# Designing a minibinder against MraZ

One leucine on the surface of MraZ, a transcriptional regulator from Neisseriaceae, meets side chains from both interface helices of our 75-residue starting binder. Around it lie a hydrophobic helical face, short strands and the two ends of the target chain. All structures and binding effects described here are computed, not measured.

Target sequence: MFGGVHELSIDSKGRLAIPAKFRDLLVRHYTPSLVVTVEARTHLVMYPEAEWQKTAENLQAMNVSGNPAARMFRDLMLNHAETLDLDASGRILLPPSLRRRVQFDKEVTLVGRADRLELWNRERWEANMNAVLDMDPDELAEQLDKAGFRL

Starting binder: SIKETKEFIVWLENMLQVLGERLEKALADPDGDPARIAWFQKVMPMFRKMLGNNEKELAAGRAEAAANGVSEDDN

Folding the sequences together gives this model.
Amino acid sequence: MFGGVHELSIDSKGRLAIPAKFRDLLVRHYTPSLVVTVEARTHLVMYPEAEWQKTAENLQAMNVSGNPAARMFRDLMLNHAETLDLDASGRILLPPSLRRRVQFDKEVTLVGRADRLELWNRERWEANMNAVLDMDPDELAEQLDKAGFRL
Amino acid sequence: SIKETKEFIVWLENMLQVLGERLEKALADPDGDPARIAWFQKVMPMFRKMLGNNEKELAAGRAEAAANGVSEDDN
């Protein structure tokens, strides 16, 4: 499973060094590549190819009849997906179009999410963390219970 | 589902990493806000308990899937 929060920088050519922990997981269990797409304005999502295949099949199988939001979400993820190979130095080249969609700066945060990764603008990631830190702990516990059902 | 439980476990681990780093910095800061420190100290044990409970649920779900011959991805 991919886990952890990593503060990283995109270089002047748009390359991102993938942390060794994640490269090792890719080499051992997958292929040395990531499928990158958009599911929200806040971040990019990155999948090992095998995990993207499962997600793409599920998206294609969605019943979107009468549900414009679900159709738009499916099309967003499928249409913007690009396969990026890790180079010899363990870096990927982020396409300029994807960087513009989420308004990336040089400073980014890479977050493990079990079967995928998320790549955030660092300031936006910090704003989301600060929003959590500003919640009353009892309210935070209630919201997590509602979302998780396993608390 | 097993997938959702795995995702939540990772989210809890990530949160504990970030909160732990921020608590360490706040404790080292002579001007650290006592209310913020108290917030971290209240929330982190809550997240550790949730993590332990969800780790047990994941183990139970995997054992049930294996016993029933069901794929982990379907449970």
């Amino acid at each position: 499973m991919f886990g952890g929060v990593h503060e990283l920088s995109i270089d002047s050519k748009g390359r991102l060094a993938i942390p060794a922990k994640f490269r090792d997981l890719l080499v051992r269990h997958y292929t040395p590549s990531l499928v990158v797409t958009v599911e929200a304005r806040t971040h990019l999502v990155m999948y090992p190819e095998a995990e993207w295949q499962k997600t793409a099949e599920n998206l294609q199988a969605m019943n979107v009849s009468g549900n414009p939001a679900a159709r738009m979400f499916r099309d967003l993820m499928l249409n913007h997906a690009e396969t990026l190979d890790l180079d010899a130095s363990g870096r990927i080249l982020l396409p300029p179009s994807l960087r513009r969609r989420v308004q990336f700066d040089k400073e980014v945060t890479l977050v493990g999410r079990a079967d995928r990764l998320e790549l955030w603008n660092r300031e936006r990631w910090e704003a989301n963390m600060n929003a959590v830190l500003d919640m009353d702990p009892d309210e935070l516990a209630e919201q997590l219970d509602k979302a998780g059902f396993r608390l | 589902s097993i997938k959702e439980t795995k995702e939540f476990i990772v989210w809890l681990e990530n949160m504990l990493q970030v909160l732990g780093e921020r608590l360490e910095k706040a404790l080292a800061d002579p001007d650290g806000d006592p209310a913020r420190i108290a917030w971290f100290q209240k929330v982190m044990p809550m997240f550790r308990k949730m993590l332990g409970n969800n780790e047990k649920e994941l183990a139970a779900g995997r054992a049930e899937a294996a016993a029933n011959g069901v794929s982990e991805d379907d449970n």

Each mutant is built on, and compared with, the parent sequence, meaning the best design so far.

## E7Q

Binder E7, on helix 1, only grazes target R113 and A114. Predicted target engagement after the swap is comparable to the parent's, so the parent stays. Q7 brushes A114, and binder K6 loses its salt bridge to target D115. Neither that bridge nor the charge at position 7 seems essential.

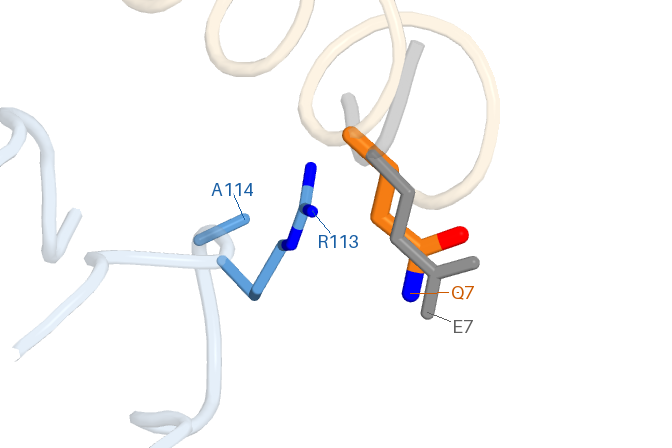
E7Q beside target R113 and A114, with the old side chain gray, the new one orange and target residues blue. In every panel, a dashed line is a polar contact in that particular model; the text goes by what most predictions agree on, which may be fewer bonds.

## E7D and R36A

The marginal E7 is shortened along with binder R36, on helix 2, which packs on target L133, hydrogen-bonds to its backbone and pairs with D134. The mutant is predicted to be strongly affinity-reducing, with no reliable placement. Losing arginine's contacts is a plausible cause, but E7D may contribute.

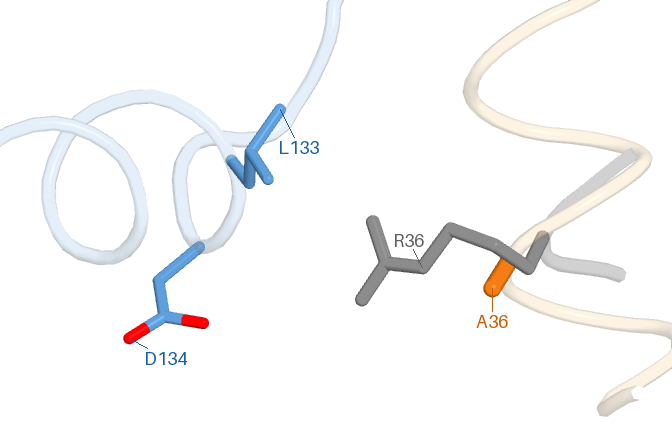
R36A with target L133 and D134.

## E7Q and V10W

E7Q returns with a swap at binder V10, which nestles against target M1, R113 and A114. This variant looks like a far worse binder in the model, and its position is uncertain. Because E7Q alone is tolerated, suspicion falls on tryptophan, probably too bulky here.

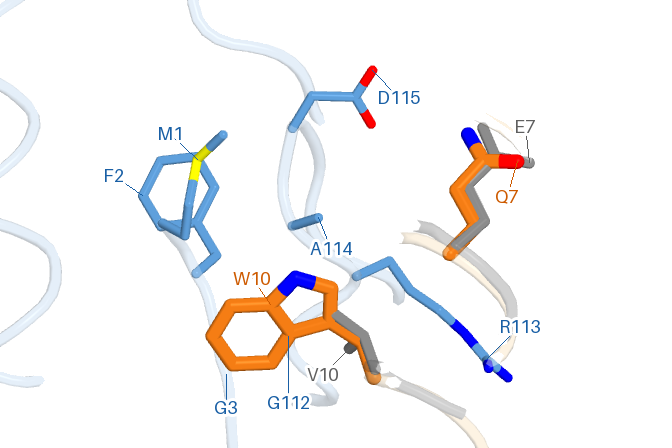
V10W and E7Q near target M1, R113, A114 and D115.

## L19H

Binder L19, on helix 1, makes only glancing contact with target L133. The mutant is expected to bind much less avidly than the parent, and no dependable pose emerges. So light a contact hardly explains this; polar histidine may disturb the binder's own packing.

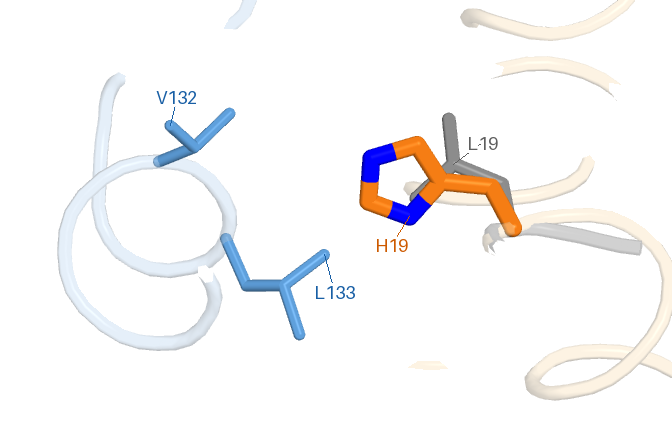
L19H laid onto the parent's pose, near target V132 and L133.

## N14I

Binder N14 hydrogen-bonds to the backbone of target G4 and G112 and packs against G4 and V5. Modelled engagement is reduced. I14 touches V5, V111 and W125 but cannot hydrogen-bond through its side chain, and the added hydrophobic contact apparently fails to compensate.

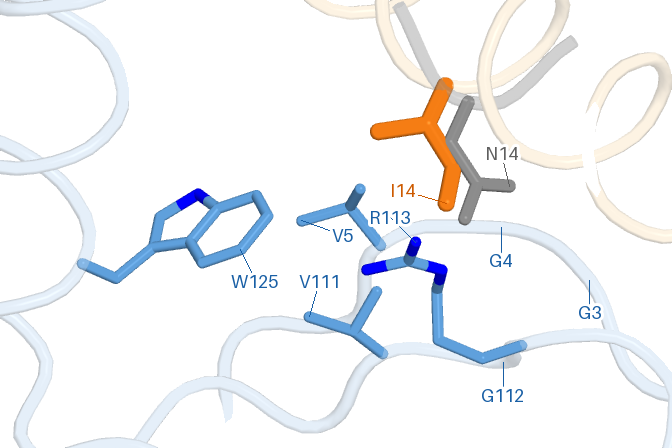
N14I among target G4, V5, V111, G112 and W125.

## S1Y and Q17T

Binder S1 lightly touches target R150, while Q17 lies against V5 and hydrogen-bonds to its backbone. The pair is predicted to reduce affinity sharply, leaving the complex ill-defined. Threonine may be too short to reach that backbone, although the tyrosine could also be responsible.

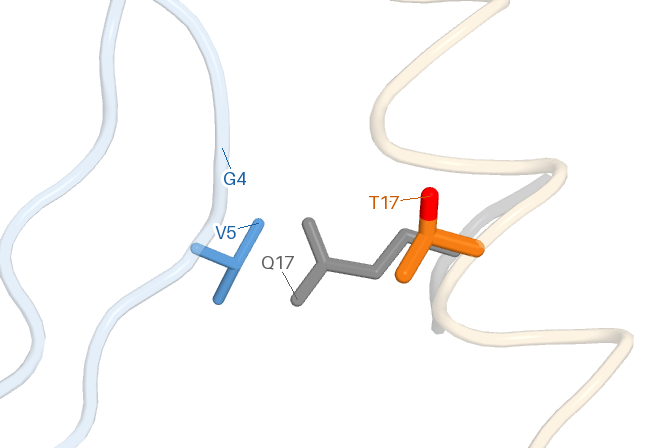
Q17T with target G4 and V5.

## K6R and R22K

Binder K6 packs on target M1 and pairs with D115. Binder R22 pairs with E126, hydrogen-bonds to N130 and rests on L133. In the model this looks like a better binder, and both swaps enter the parent sequence.

Both new residues keep the salt bridges and packing, though K22 drops the N130 bond. Elsewhere, binder N54 gains contact with target R150 and binder W39 loses L140. These shifts do not clearly explain the gain, and neither swap can take sole credit.

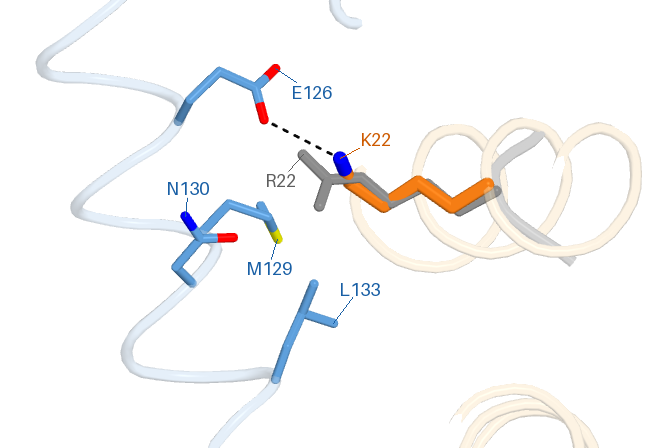
R22K with target E126, M129, N130 and L133.

## V10P

Proline replaces binder V10, the helix 1 residue against target M1, R113 and A114. The mutant should bind far less avidly, by prediction, and cannot be placed with confidence. Proline lacks the backbone NH that a helix needs, so it probably distorts this segment.

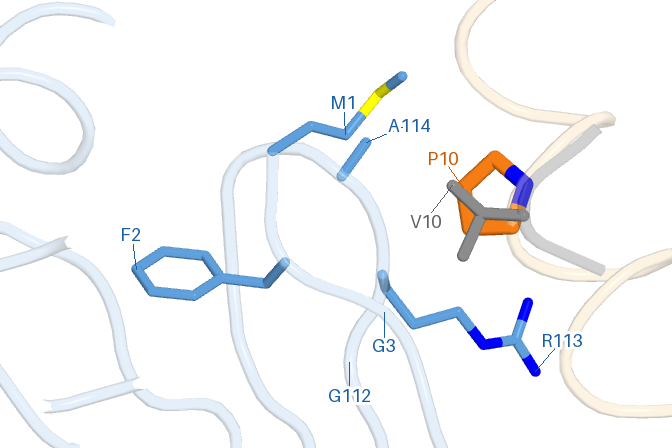
V10P near target M1, R113 and A114.

## N14V and N53L

Both binder asparagines hydrogen-bond to target backbone, N14 at G4 and G112, and N53, on helix 2, at L151. Computed engagement falls steeply, and the binding mode is unresolved. Neither replacement has a polar side chain, so lost hydrogen bonds are a likely cause, with each swap's share unknown.

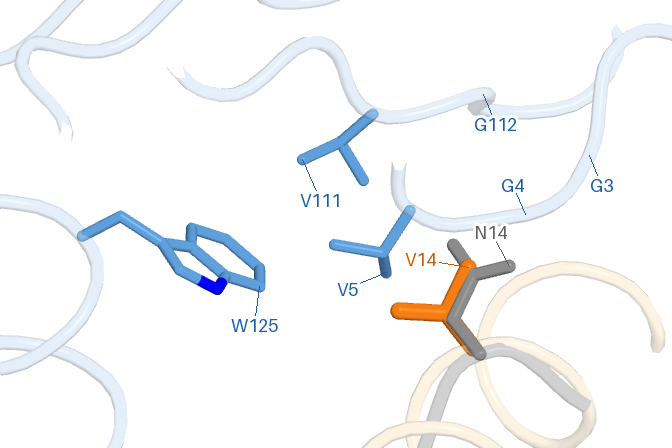
N14V among target G4, V5, V111, G112 and W125.

## E57L

Binder E57, on helix 2, lies along target R150 and forms a salt bridge with it. The swap is classed as affinity-reducing in the prediction. L57 scarcely reaches R150, and binder N54 stops packing there too. A long, polar side chain may suit this arginine better.

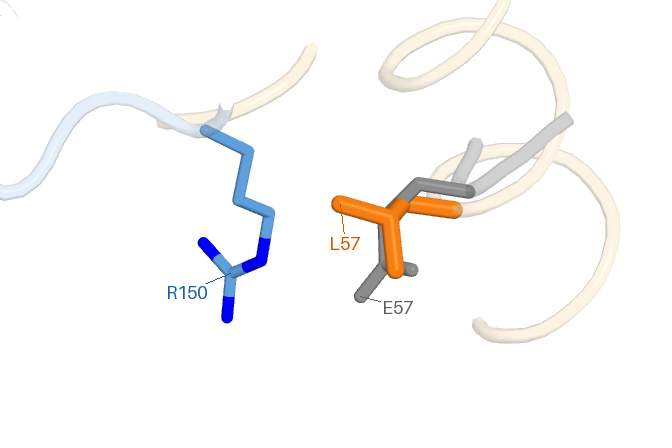
E57L beside target R150.

## V18I and N54A

Binder V18 sits against target V5 and M129, while N54 packs on R150 and hydrogen-bonds to its backbone. The modelled variant looks like a much poorer binder. I18 keeps valine's partners, A54 has no lasting contact, and binder D73 loses its bridge to target K54. Either the missing asparagine or crowding by isoleucine could be the cause.

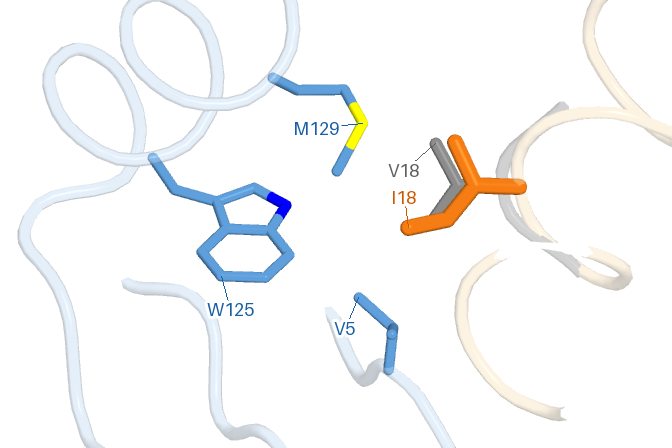
V18I with target V5, W125 and M129.

## F40D

Binder F40, on helix 2, just skims target L133. The mutant is expected to bind far less avidly. D40 makes no stable target contact, and binder W11, V18 and R36 lose packing on L144, M129 and L133 respectively. Such scattered losses suggest that phenylalanine supports the binder's core, where a charge would be costly.

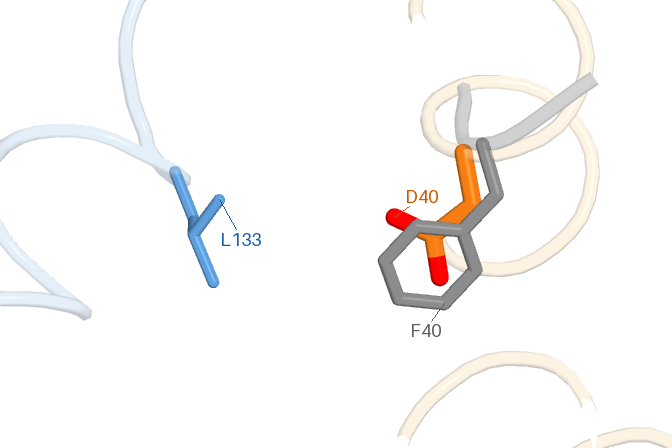
F40D near target L133.

## R36E

This swap reverses the charge of binder R36, which holds target L133 and D134. Predicted engagement is lower than the parent's. E36 finds no steady partner, and would tend to repel D134. Alanine and glutamate both lack arginine's reach and positive charge, which probably matter here.

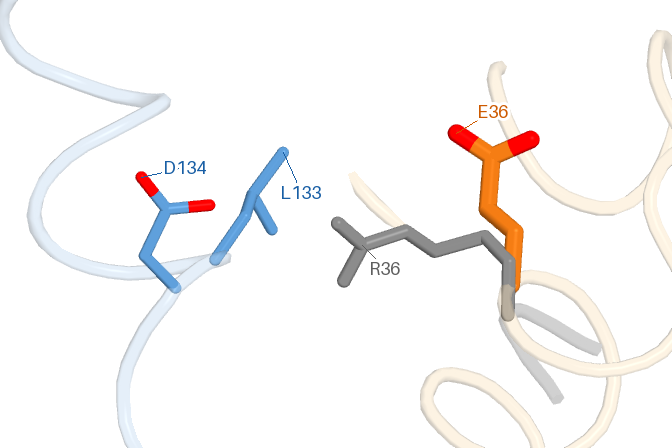
R36E with target L133 and D134.

## E7M and V10A

Binder E7 now brushes only target A114, while V10 still packs on M1, R113 and A114. The prediction classes the pair as severely affinity-reducing and yields no trustworthy pose. Alanine may underfill valine's space, but methionine's effect cannot be separated out.

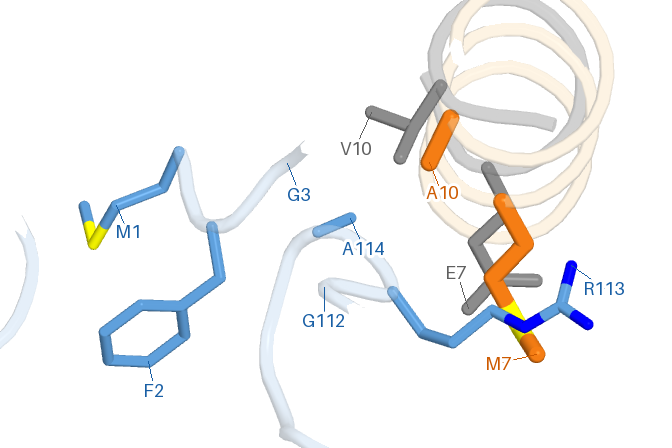
V10A and E7M near target M1, R113 and A114.

## F8K

Binder F8, on helix 1, packs against target F149. The variant looks like a better binder in the computation, and K8 joins the parent sequence.

K8 packs on G148 and F149 and hydrogen-bonds to the G148 backbone. Binder W11 and L12 also gain F149, and W39 gains V132, though N54 lets go of R150. Lysine probably suits this loop because its carbon chain packs while its amine reaches a backbone carbonyl.

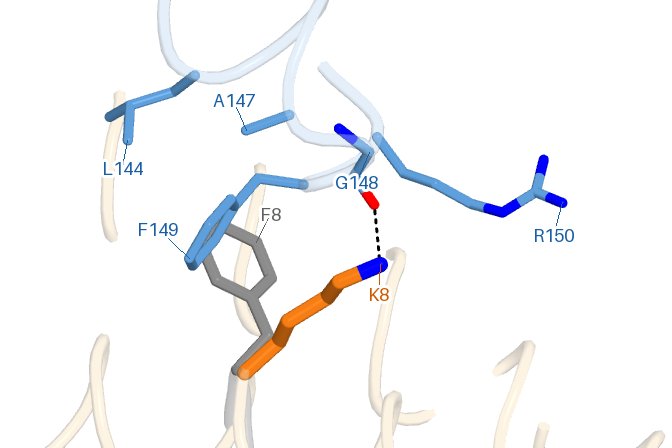
F8K with target L144, G148, F149 and R150.

## N14E

Glutamate replaces binder N14, the partner of the target backbone at G4 and G112. The mutant is predicted to bind much less avidly. E14 packs on V5 and W125 and forms a salt bridge with R113, but both backbone bonds disappear. A new ion pair seems a poor substitute for them.

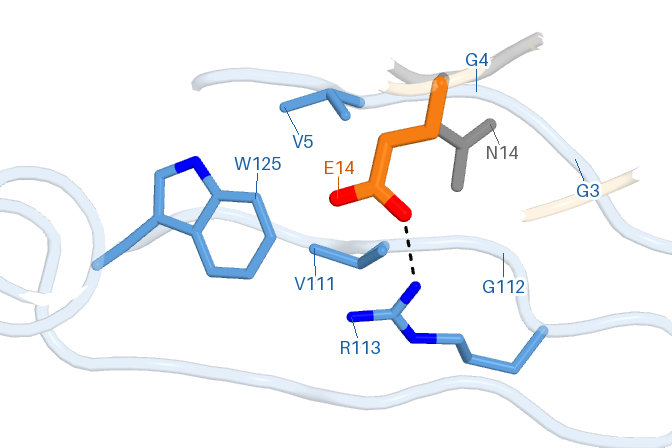
N14E among target G4, V5, G112, R113 and W125.

## L12E and N14V

Binder L12 now rests on target F149, and N14 holds the G4 and G112 backbone. Modelled engagement is reduced. E12 still touches F149, while V14 packs on G4, V5, V111 and W125 without the hydrogen bonds. L12E may contribute, but every replacement of N14 removes its amide and accompanies a predicted loss.

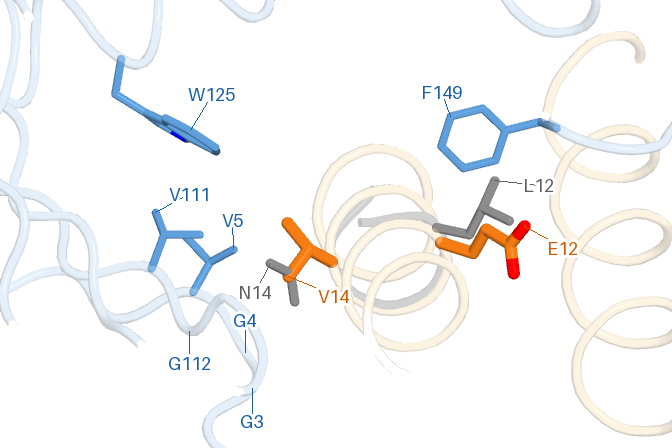
N14V and L12E with target G4, V5, V111, W125 and F149.

## E57R

This swap reverses the charge of binder E57, the salt-bridge partner of target R150. It is predicted to be affinity-neutral, so the parent stays. R57 still packs on R150 despite the like charges. Since leucine loses most of that contact, packing by a long side chain may matter more than charge.

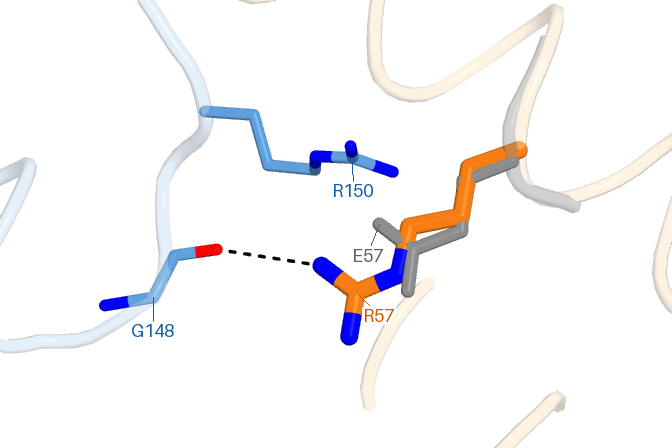
E57R near target G148 and R150.

## What this target wants from a binder

The best design carries K6R, F8K and R22K. It is predicted to bind far better than the start, with a confidently modelled interface.

Final binder: SIKETREKIVWLENMLQVLGEKLEKALADPDGDPARIAWFQKVMPMFRKMLGNNEKELAAGRAEAAANGVSEDDN

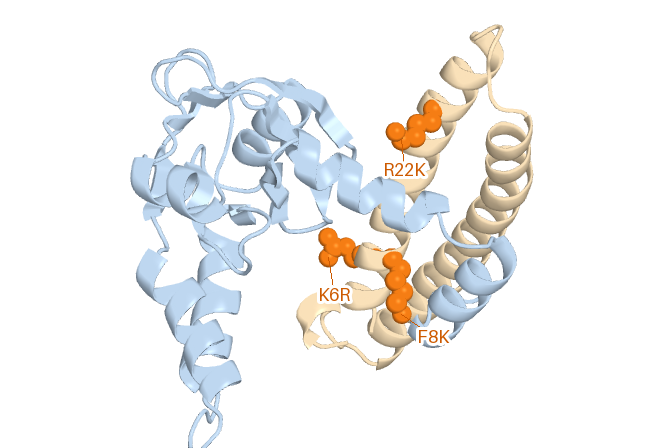
The final complex, with the target pale blue, the binder pale orange and side chains that differ from the start as orange spheres.

The predictions favor polar side chains that reach the target's backbone: binder N14 at G4 and G112, K8 at G148, and R36 at L133, where it also pairs with D134. Binder Q17, N53 and N54 make similar bonds, though none is tested alone. Position 10 appears to want a compact hydrophobic residue such as valine, and position 57 a long, polar one against target R150.

In the model, binder W11, M15, V18, W39, M46, F47 and M50 cover the hydrophobic surface from target M129 to L151, while binder K22 and K42 pair with E126 and D138. Most of these are not varied individually, so their roles are inferred from the structure.

The predictions argue against proline in helix 1, much greater bulk at position 10, an acid at 36 and trading N14's hydrogen bonds for packing or charge. They also favor keeping binder L19 and F40 hydrophobic, even though both lie mostly clear of the target.